# Varying an antibody against a tail assembly chaperone

The target is a tail assembly chaperone: MANTNRRGANTTPEDDAASTTDEPDLDKATVELKWAGLTFTIPKRRGRWPVSALRDFARGRNYEAVVTLIGGEKPWQKLAEKCPTGDAFDEFLDYVRGVIEKECVL

The starting antibody Fv, with its heavy chain (HC) and light chain (LC) each numbered sequentially: VH: EVQLQQSGPDLVKPGASVKISCKTSGYNFKGYALHWVKQSHGKSLEWIGGIYAGSGKTSYNQKFKDKATMTVDKSSSTGYMELRSLTSEDSAVYYCTRVGSHVDPISSFAYWGQGTLVTVSS VL: DIQMTQTTSSLSASLGDRVTITCSASQGISNNLNWYQQKPDGTVKLLIYYTSELESGVPSRFSGSGSGTDYSLTISNLEPEDIATYYCQQDLREPVTFGGGTKLEIK

Co-folded model of the target and the binder:
């Protein structure tokens, strides 16, 4: 059980107190993507990635998949300012692949 | 055209090692993970592990962690898998595969080598 | 680990038949399910990925469906070249795992 017995409307739904044990909670762990002064957060475990992203990866739609993975349209708008061309976006995709390779659990 | 060309069949003695090659062509080798799959005679397919061709970083099925070693040679666009301390249980056909996605290293296995038969003689 | 099960290990059918091969996962795999064809000579190729997406070059008589834990591959008009063993495989997470295979023979 995820110990959902608390109702803190004020300060603590975001608090990582549930992860204060020494045991890693791999199901909830995240990885930061830092690119061109931007920061995005993705799940560390691939099984926690949005299913729409997994579907788009399977279809070879890496662009749409990564947009979903980093949090959708709002993060995308910030990224688009740094990736005005297809070549720039390919560099970002290579970066994302490298972070997944190093830090994600698949 | 993407191609994965594996080395030919090997007949080896128990206790020896064998190294299988998978020479790739028709795509950017460093951009995709390569995977290895075992098929024992008359049995299903088992995933051995995958290797990021660009970095050489590996991920192994725990069952094969002490049996197999995957490496790559980026200059020749070739992946390798060494099987050590061979027994009759290692007699099988071994396949190399490439994933379909540039970013997601465990997507479908879009391309397969022709397979390499390893026979461990008693 | 996610176990993949194909309960039918062997299947015989006539040319022109519609054949359905089933596959189940020990837990939900969110459509992360692929189908492979292995010819008698050992050649393996991807047929269907992500449950229902047809790989390039695969005849349209092949189709896939399913969700959650239960998936199927359908061949709508069996041809002689469809003599093969068919494997499902989940790619949701490591270790990637395969079903036991369904050998299809033509009467």
């Amino acid at each position: 059980m995820a110990n959902t017995n608390r109702r803190g409307a004020n300060t603590t739904p975001e608090d990582d107190a549930a992860s204060t044990t020494d045991e890693p909670d791999l199901d909830k762990a995240t990885v930061e993507l830092k690119w061109a002064g931007l920061t995005f957060t993705i799940p560390k475990r691939r099984g926690r990635w949005p299913v729409s992203a997994l579907r788009d990866f399977a279809r070879g739609r890496n662009y749409e998949a990564v947009v979903t993975l980093i949090g959708g349209e709002k993060p995308w708008q910030k990224l688009a300012e740094k990736c005005p061309t297809g070549d720039a976006f390919d560099e970002f995709l290579d970066y994302v692949r490298g972070v997944i390779e190093k830090e994600c659990v698949l | 055209e993407v191609q994965l060309q594996q080395s030919g069949p090997d007949l080896v003695k128990p206790g020896a090692s064998v190294k299988i090659s998978c020479k790739t062509s028709g795509y950017n080798f460093k951009g995709y993970a390569l995977h290895w799959v075992k098929q024992s005679h008359g049995k299903s397919l088992e995933w051995i592990g995958g290797i990021y061709a660009g970095s050489g970083k590996t991920s192994y099925n725990q069952k094969f962690k002490d049996k197999a070693t995957m490496t790559v040679d980026k200059s020749s666009s070739t992946g390798y898998m060494e099987l050590r301390s061979l027994t009759s249980e290692d007699s099988a056909v071994y396949y190399c595969t490439r994933v379909g996605s540039h970013v997601d290293p465990i997507s479908s296995f879009a391309y397969w080598g022709q397979g390499t038969l390893v026979t461990v003689s008693s | 680990d996610i176990q993949m099960t194909q309960t039918t290990s062997s299947l015989s059918a006539s040319l022109g038949d519609r054949v359905t091969i089933t596959c189940s996962a020990s837990q939900g795999i969110s459509n992360n399910l692929n189908w492979y064809q292995q010819k008698p000579d050992g050649t393996v190729k991807l047929l269907i990925y992500y449950t229902s997406e047809l790989e390039s070059g695969v005849p349209s008589r092949f189709s896939g469906s399913g969700s959650g834990t239960d998936y199927s591959l359908t061949i709508s008009n069996l041809e002689p070249e469809d003599i093969a063993t068919y494997y499902c495989q989940q790619d949701l997470r490591e270790p990637v795992t395969f079903g036991g295979g369904t050998k299809l023979e033509i009467k």

All structures and binding outcomes here are computed predictions, not laboratory observations.

## Candidate 1

Do HC I106L and LC D91N weaken or strengthen the antibody's modelled grip?

Prediction: They strengthen it.

HC residue 106 stays against target R46 but leaves target L106, while LC residue 91 keeps its backbone hydrogen bond to R46. A few contacts disappear elsewhere, so the contacts do not explain the gain. This candidate becomes the template, the best design so far and the base for further changes.

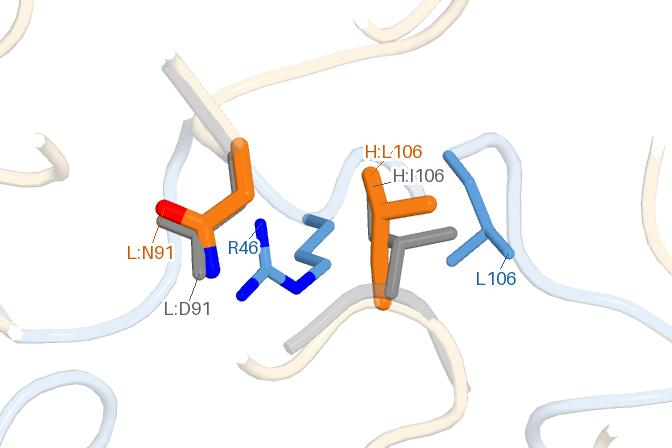
HC I106L and LC D91N near target R46 and L106, with old side chains gray, new ones orange and target residues blue. Throughout, dashed lines are the polar contacts of just the one model drawn; the text goes by what most predictions agree on, which may be fewer bonds.

## Candidate 2

Is the variant with LC Y49W, Y50W and E53N an improvement over the template?

Prediction: No, it's a step backward.

LC W49 keeps the tyrosine's partners, target A58 and R59, and LC W50 extends from target R55 to V51 and L54. Neutral LC N53, however, gives up the salt bridge to target R59. That loss may outweigh the added packing, though the bulkier rings could also be responsible.

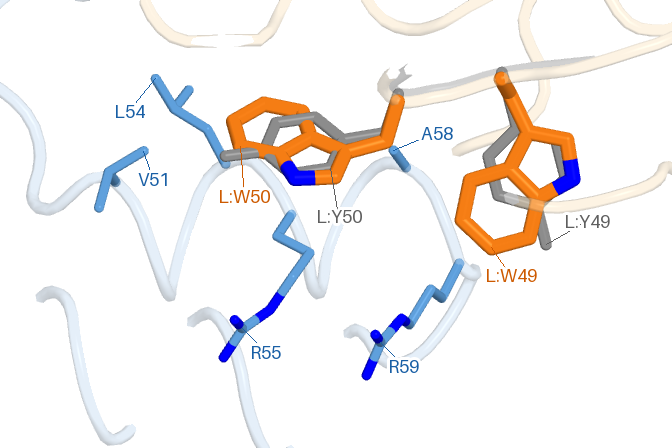
LC Y50W and Y49W beside target V51, L54, R55, A58 and R59.

## Candidate 3

Do HC A53P and H102F leave binding intact?

Prediction: Yes, essentially untouched.

HC residue 53 has no lasting contact with the target in either form. At HC 102, histidine only grazes the surface, whereas phenylalanine rests against target D94 and R97. The closer fit brings no evident benefit, and the template stays.

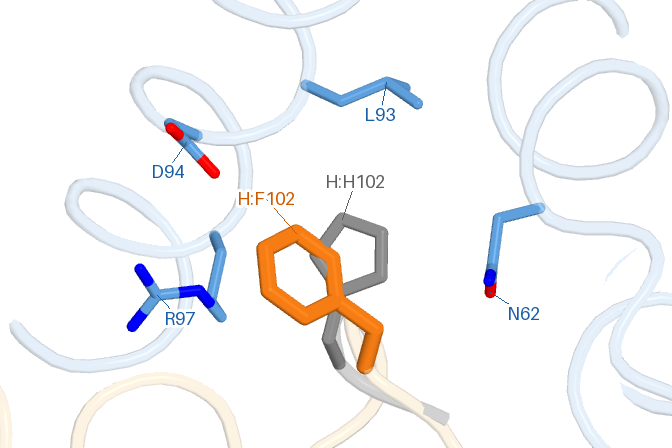
HC H102F with target N62, L93, D94 and R97.

## Candidate 4

Would LC N32A be expected to mature affinity?

Prediction: No, affinity stays flat.

The asparagine only brushes target R46 and L54, and alanine makes no persistent contact. Other residues pick up contacts, including HC D104 with target W49. The amide seems dispensable, but the change is not kept.

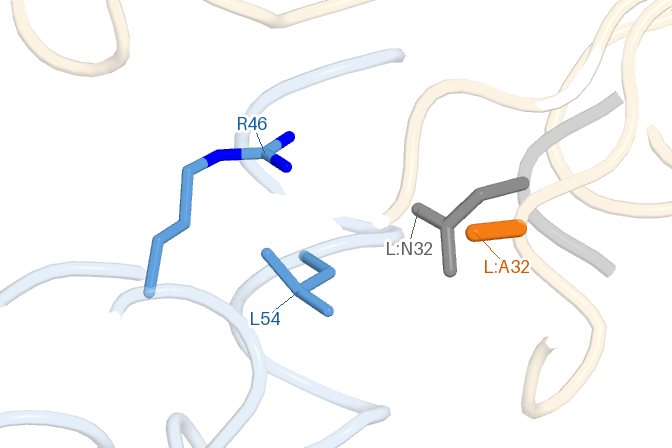
LC N32A near target R46 and L54.

## Candidate 5

Up, down or flat: where does binding go with LC Y50R and N91P?

Prediction: Down, sharply.

In the template, LC Y50 lies against target R55, and the LC N91 backbone hydrogen-bonds to target R46. The variant cannot be placed reliably on the target. Arginine might repel R55, and proline might distort its loop, but the two effects cannot be separated.

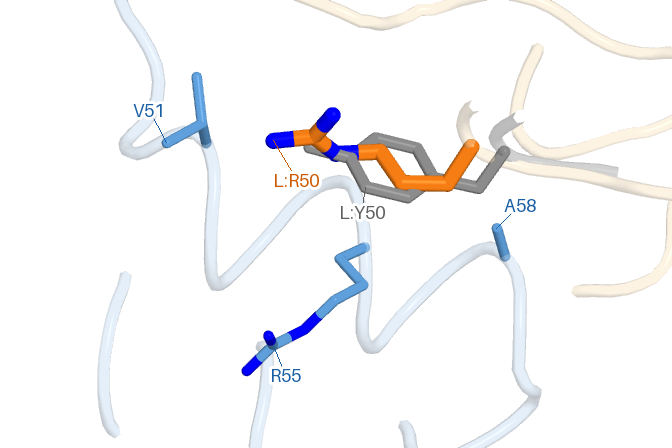
LC Y50R with target V51, R55 and A58.

## Candidate 6

Plainly put, do HC K57R and S108Q help or harm binding?

Prediction: They help.

HC R57 preserves the lysine's hydrogen bond to the backbone of target E101 and adds packing against K102. At HC 108, serine hardly reaches target A58, while the longer glutamine presses against it and hydrogen-bonds to its backbone. Extra reach plausibly helps at either site, and both changes enter the template.

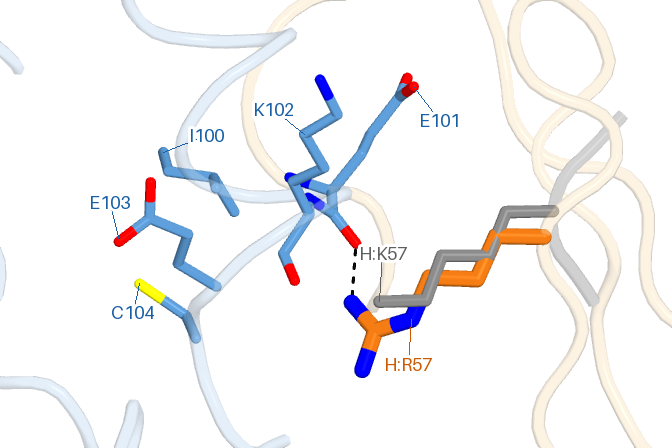
HC K57R beside target residues I100 through C104.

## Candidate 7

Does combining HC H102F with LC N32S improve on the template?

Prediction: No, it's on par.

Phenylalanine at HC 102 trades the hydrogen bond that histidine now makes to target D94 for packing against L93, and stays against R97. LC residue 32 skims target L54 before and after. The exchange appears roughly even, and neither change is adopted.

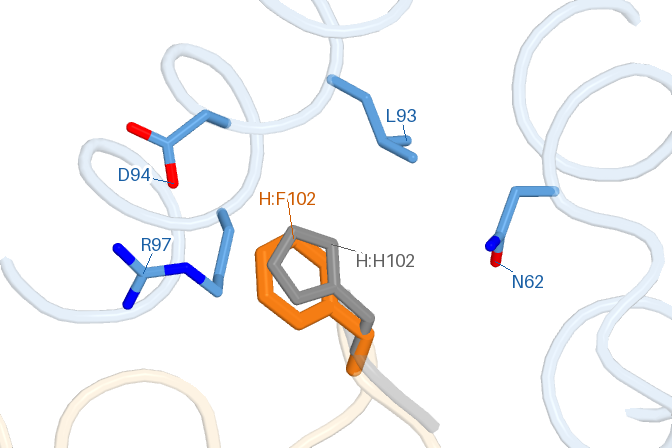
HC H102F among target N62, L93, D94 and R97.

## Candidate 8

Does HC L34I leave binding intact?

Prediction: Yes, practically unchanged.

Neither leucine nor isoleucine at this CDR-H1 position engages the target consistently. Swapping similar hydrophobic side chains away from the contact surface probably alters little, and the template keeps leucine.

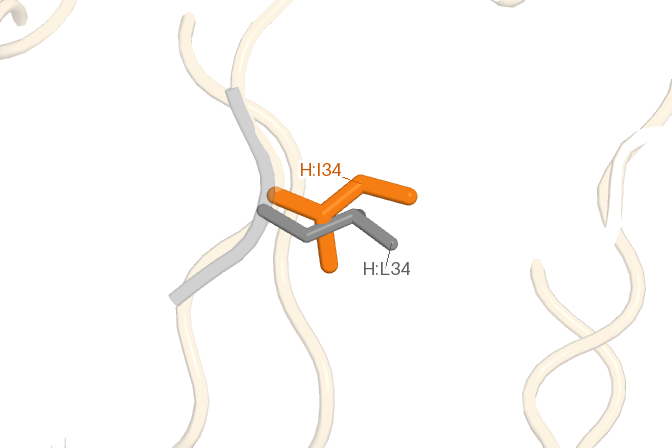
HC L34I, with no target residue close enough to draw.

## Candidate 9

Would HC V103P count as an affinity-maturing change?

Prediction: No, it severely erodes modelled affinity.

Proline sits against target F57 and N62 just as valine does, so the contacts leave the drop unexplained. Proline restricts the backbone and removes its amide hydrogen, which may strain CDR-H3. Valine stays.

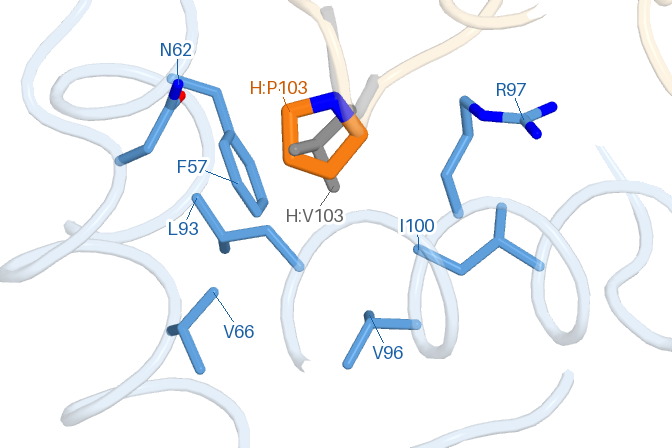
HC V103P with nearby target residues including F57, N62, V66 and I100.

## Candidate 10

Does HC H102D send binding up, send it down or leave it flat?

Prediction: Up.

Histidine hydrogen-bonds to target D94 and leans on R97. Aspartate instead forms a salt bridge and a backbone hydrogen bond with R97, plus a hydrogen bond to target N62. Pairing with these polar groups probably offers something phenylalanine's packing does not. HC D102 joins the template.

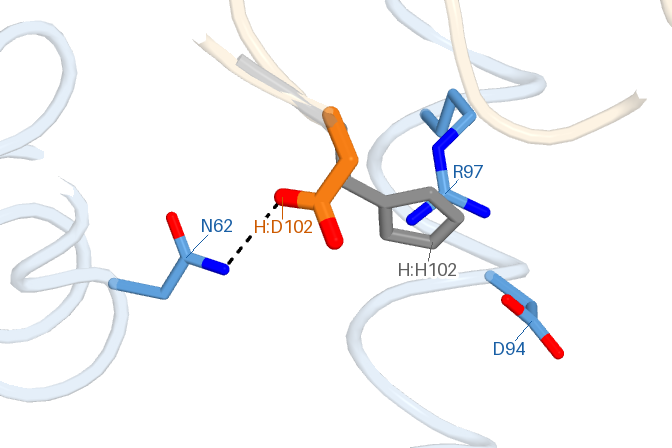
HC H102D with target N62, D94 and R97.

## Candidate 11

Does HC S101L help or harm binding?

Prediction: It harms it badly.

The small serine nestles against target F57. With leucine, no dependable bound arrangement emerges, so there are no new contacts to inspect. A bulky, nonpolar side chain may be hard to accommodate here, and the change is dropped.

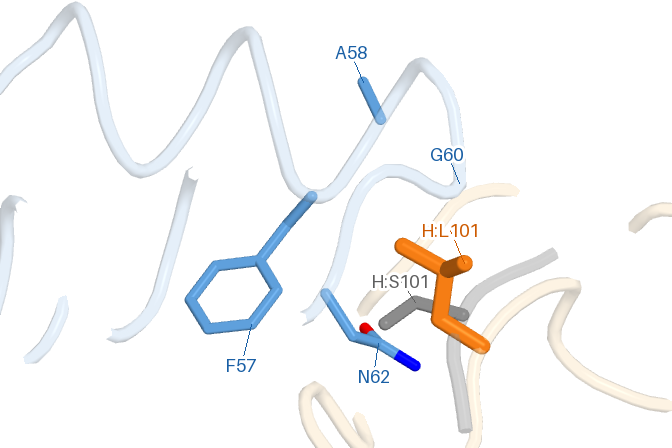
HC S101L near target F57, A58, G60 and N62.

## Candidate 12

Does HC D104N weaken or strengthen the modelled grip?

Prediction: It weakens it greatly.

The aspartate lies against target R46 and F57 and forms a salt bridge with R46. Asparagine has nearly the same shape but no charge, and the variant yields no trustworthy complex. This points to the negative charge as the important feature.

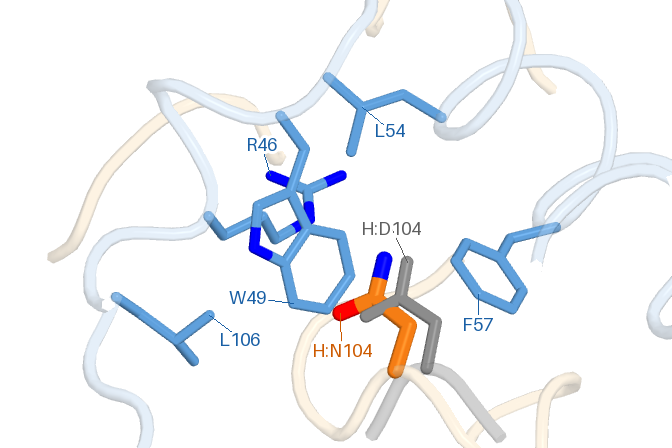
HC D104N with target R46, W49, L54, F57 and L106.

## Candidate 13

Is the variant with HC S101V and LC Y49W an improvement over the template?

Prediction: No, it's a large step backward.

HC V101 keeps target F57 and adds A58, while LC residue 49 remains against target A58 and R59. Nearby, backbone hydrogen bonds vanish from HC D102 to target R97 and from HC L106 to target R46. Branched valine may displace CDR-H3, though the tryptophan could also contribute.

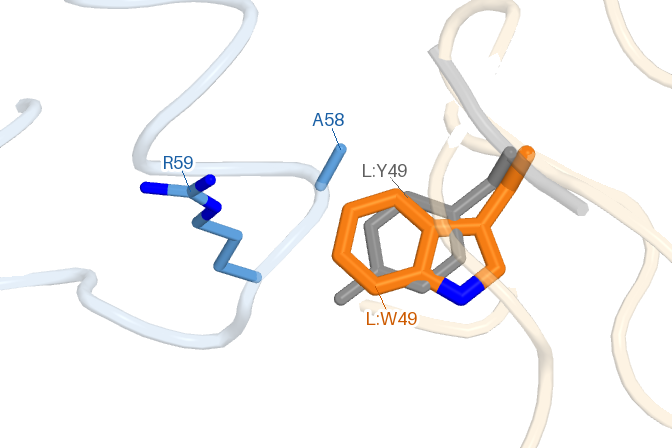
LC Y49W beside target A58 and R59.

## Candidate 14

Does HC S101N leave binding intact?

Prediction: Yes, and it improves it.

Asparagine retains serine's packing against target F57 and adds hydrogen bonds to the F57 backbone and to target N62. Unlike leucine or valine, its side chain can satisfy these polar groups, which may explain the difference. The change is carried forward.

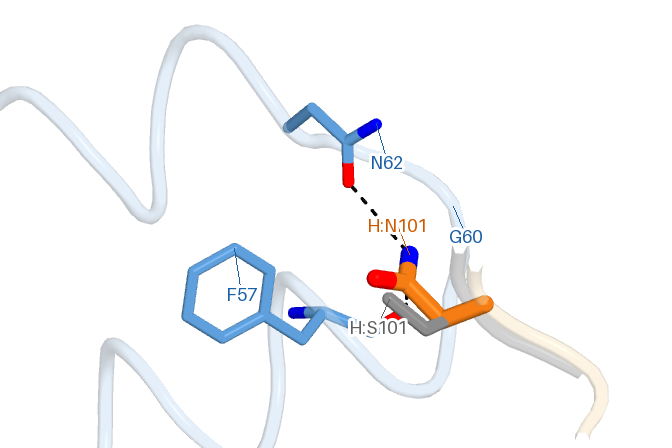
HC S101N with target F57, G60 and N62.

## Candidate 15

Up, down or flat: how do HC G100Y, LC E53D and LC E94A affect binding?

Prediction: Up.

Where glycine makes no stable contact, HC Y100 covers target A58 and G60, whose small size plausibly leaves room for a ring. LC D53 preserves the salt bridge to target R59. LC A94 loses a backbone hydrogen bond with target L106 but still touches it, now joined by HC W47 and S59. Some CDR-H3 packing is lost elsewhere. All three changes enter the template, with no way to credit one alone.

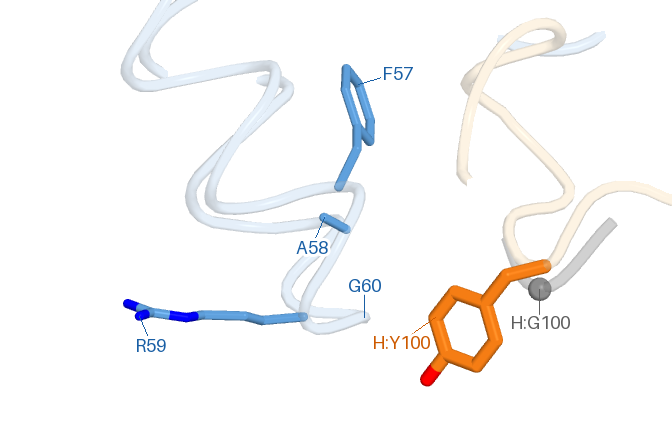
HC G100Y beside target F57, A58, R59 and G60.

## Candidate 16

Taken together, do HC Y52I, HC D104N and LC Y49W help or harm binding?

Prediction: They harm it severely.

HC I52 still meets target E101, and LC W49 still meets target A58 and R59. HC N104 remains against target W49 and F57, but a hydrogen bond and packing replace the salt bridge to R46. Candidate 12 makes the missing charge the leading suspect, without clearing the other changes.

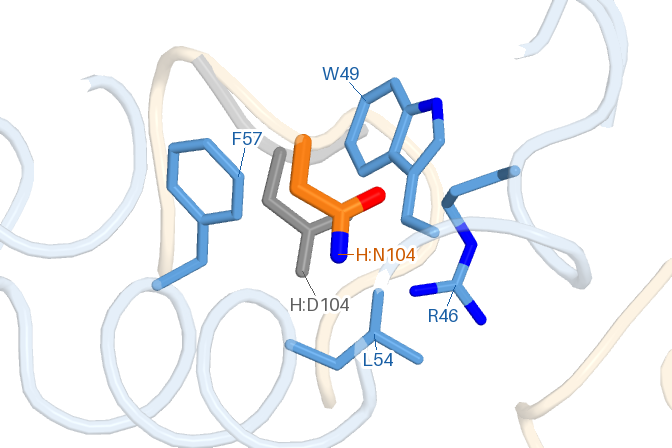
HC D104N with target R46, W49, L54 and F57.

## Candidate 17

Does HC N101S weaken or strengthen the modelled grip?

Prediction: Neither, the grip is essentially unchanged.

Serine gives up the hydrogen bonds to target F57 and N62 and only grazes those residues, so the contacts do not account for the tie. Asparagine's earlier advantage may depend on context, perhaps mattering less with HC Y100 next door. The template keeps asparagine.

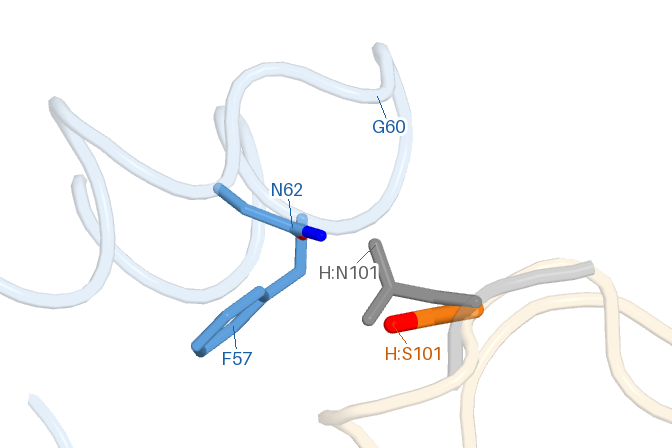
HC N101S near target F57, G60 and N62.

## Candidate 18

Is HC Y100F an improvement over the template?

Prediction: No, it's on par.

Phenylalanine covers target A58 and G60 as tyrosine does, suggesting that the ring provides the contact and the hydroxyl adds little. Tyrosine is retained.

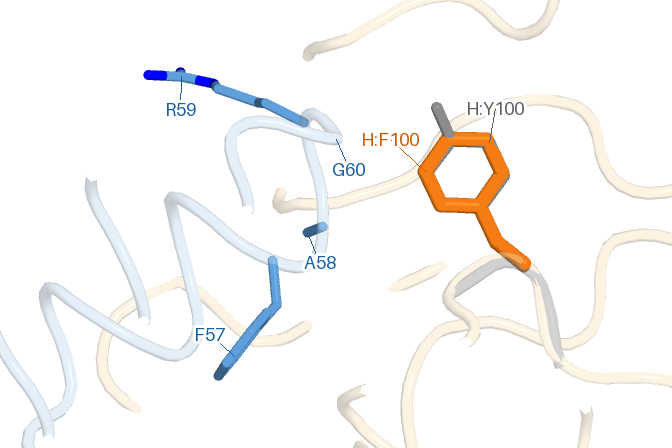
HC Y100F beside target F57, A58, R59 and G60.

## What this target wants from a binder

The best design is candidate 15: VH: EVQLQQSGPDLVKPGASVKISCKTSGYNFKGYALHWVKQSHGKSLEWIGGIYAGSGRTSYNQKFKDKATMTVDKSSSTGYMELRSLTSEDSAVYYCTRVYNDVDPLSQFAYWGQGTLVTVSS VL: DIQMTQTTSSLSASLGDRVTITCSASQGISNNLNWYQQKPDGTVKLLIYYTSDLESGVPSRFSGSGSGTDYSLTISNLEPEDIATYYCQQNLRAPVTFGGGTKLEIK

It carries HC K57R, G100Y, S101N, H102D, I106L and S108Q, with LC E53D, D91N and E94A. It is predicted to bind far better than the starting antibody, and its interface is modelled with confidence.

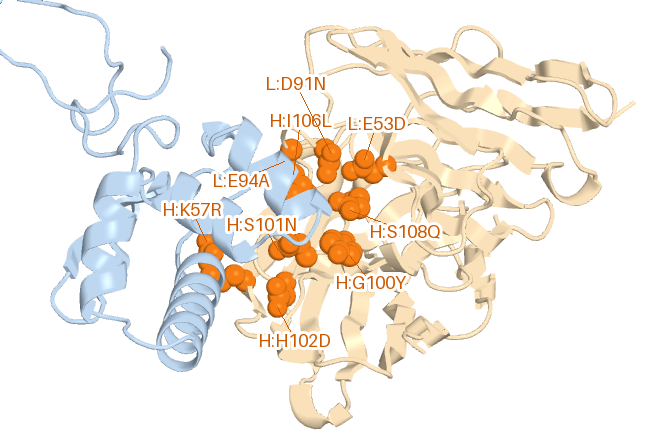
The final complex, with the target pale blue, the antibody pale orange and side chains that differ from the start as orange spheres.

The predictions favor acidic side chains facing the target's arginines. The clearest case is HC D104 with target R46, while either glutamate or aspartate at LC 53 pairs with target R59. Aspartate is also preferred at HC 102, although the final model retains its hydrogen bond to target N62 without the R97 salt bridge.

Along target F57 to N62, the favored design places an aromatic ring at HC 100, a small polar residue at HC 101, valine at HC 103 and glutamine at HC 108. HC R57 hydrogen-bonds to the target backbone around E101, and HC P105, HC L106 and LC A94 supply nonpolar packing around target L106. Several of these residues arrive in combination or are never varied, so their individual worth is uncertain.

The predictions argue against neutralizing HC D104, placing proline at HC 103, or putting leucine, and possibly valine, at HC 101. More tentatively, since these changes fare poorly in groups and are never tried alone, they discourage replacing LC Y49 or Y50, removing the charge at LC 53, and introducing proline at LC 91.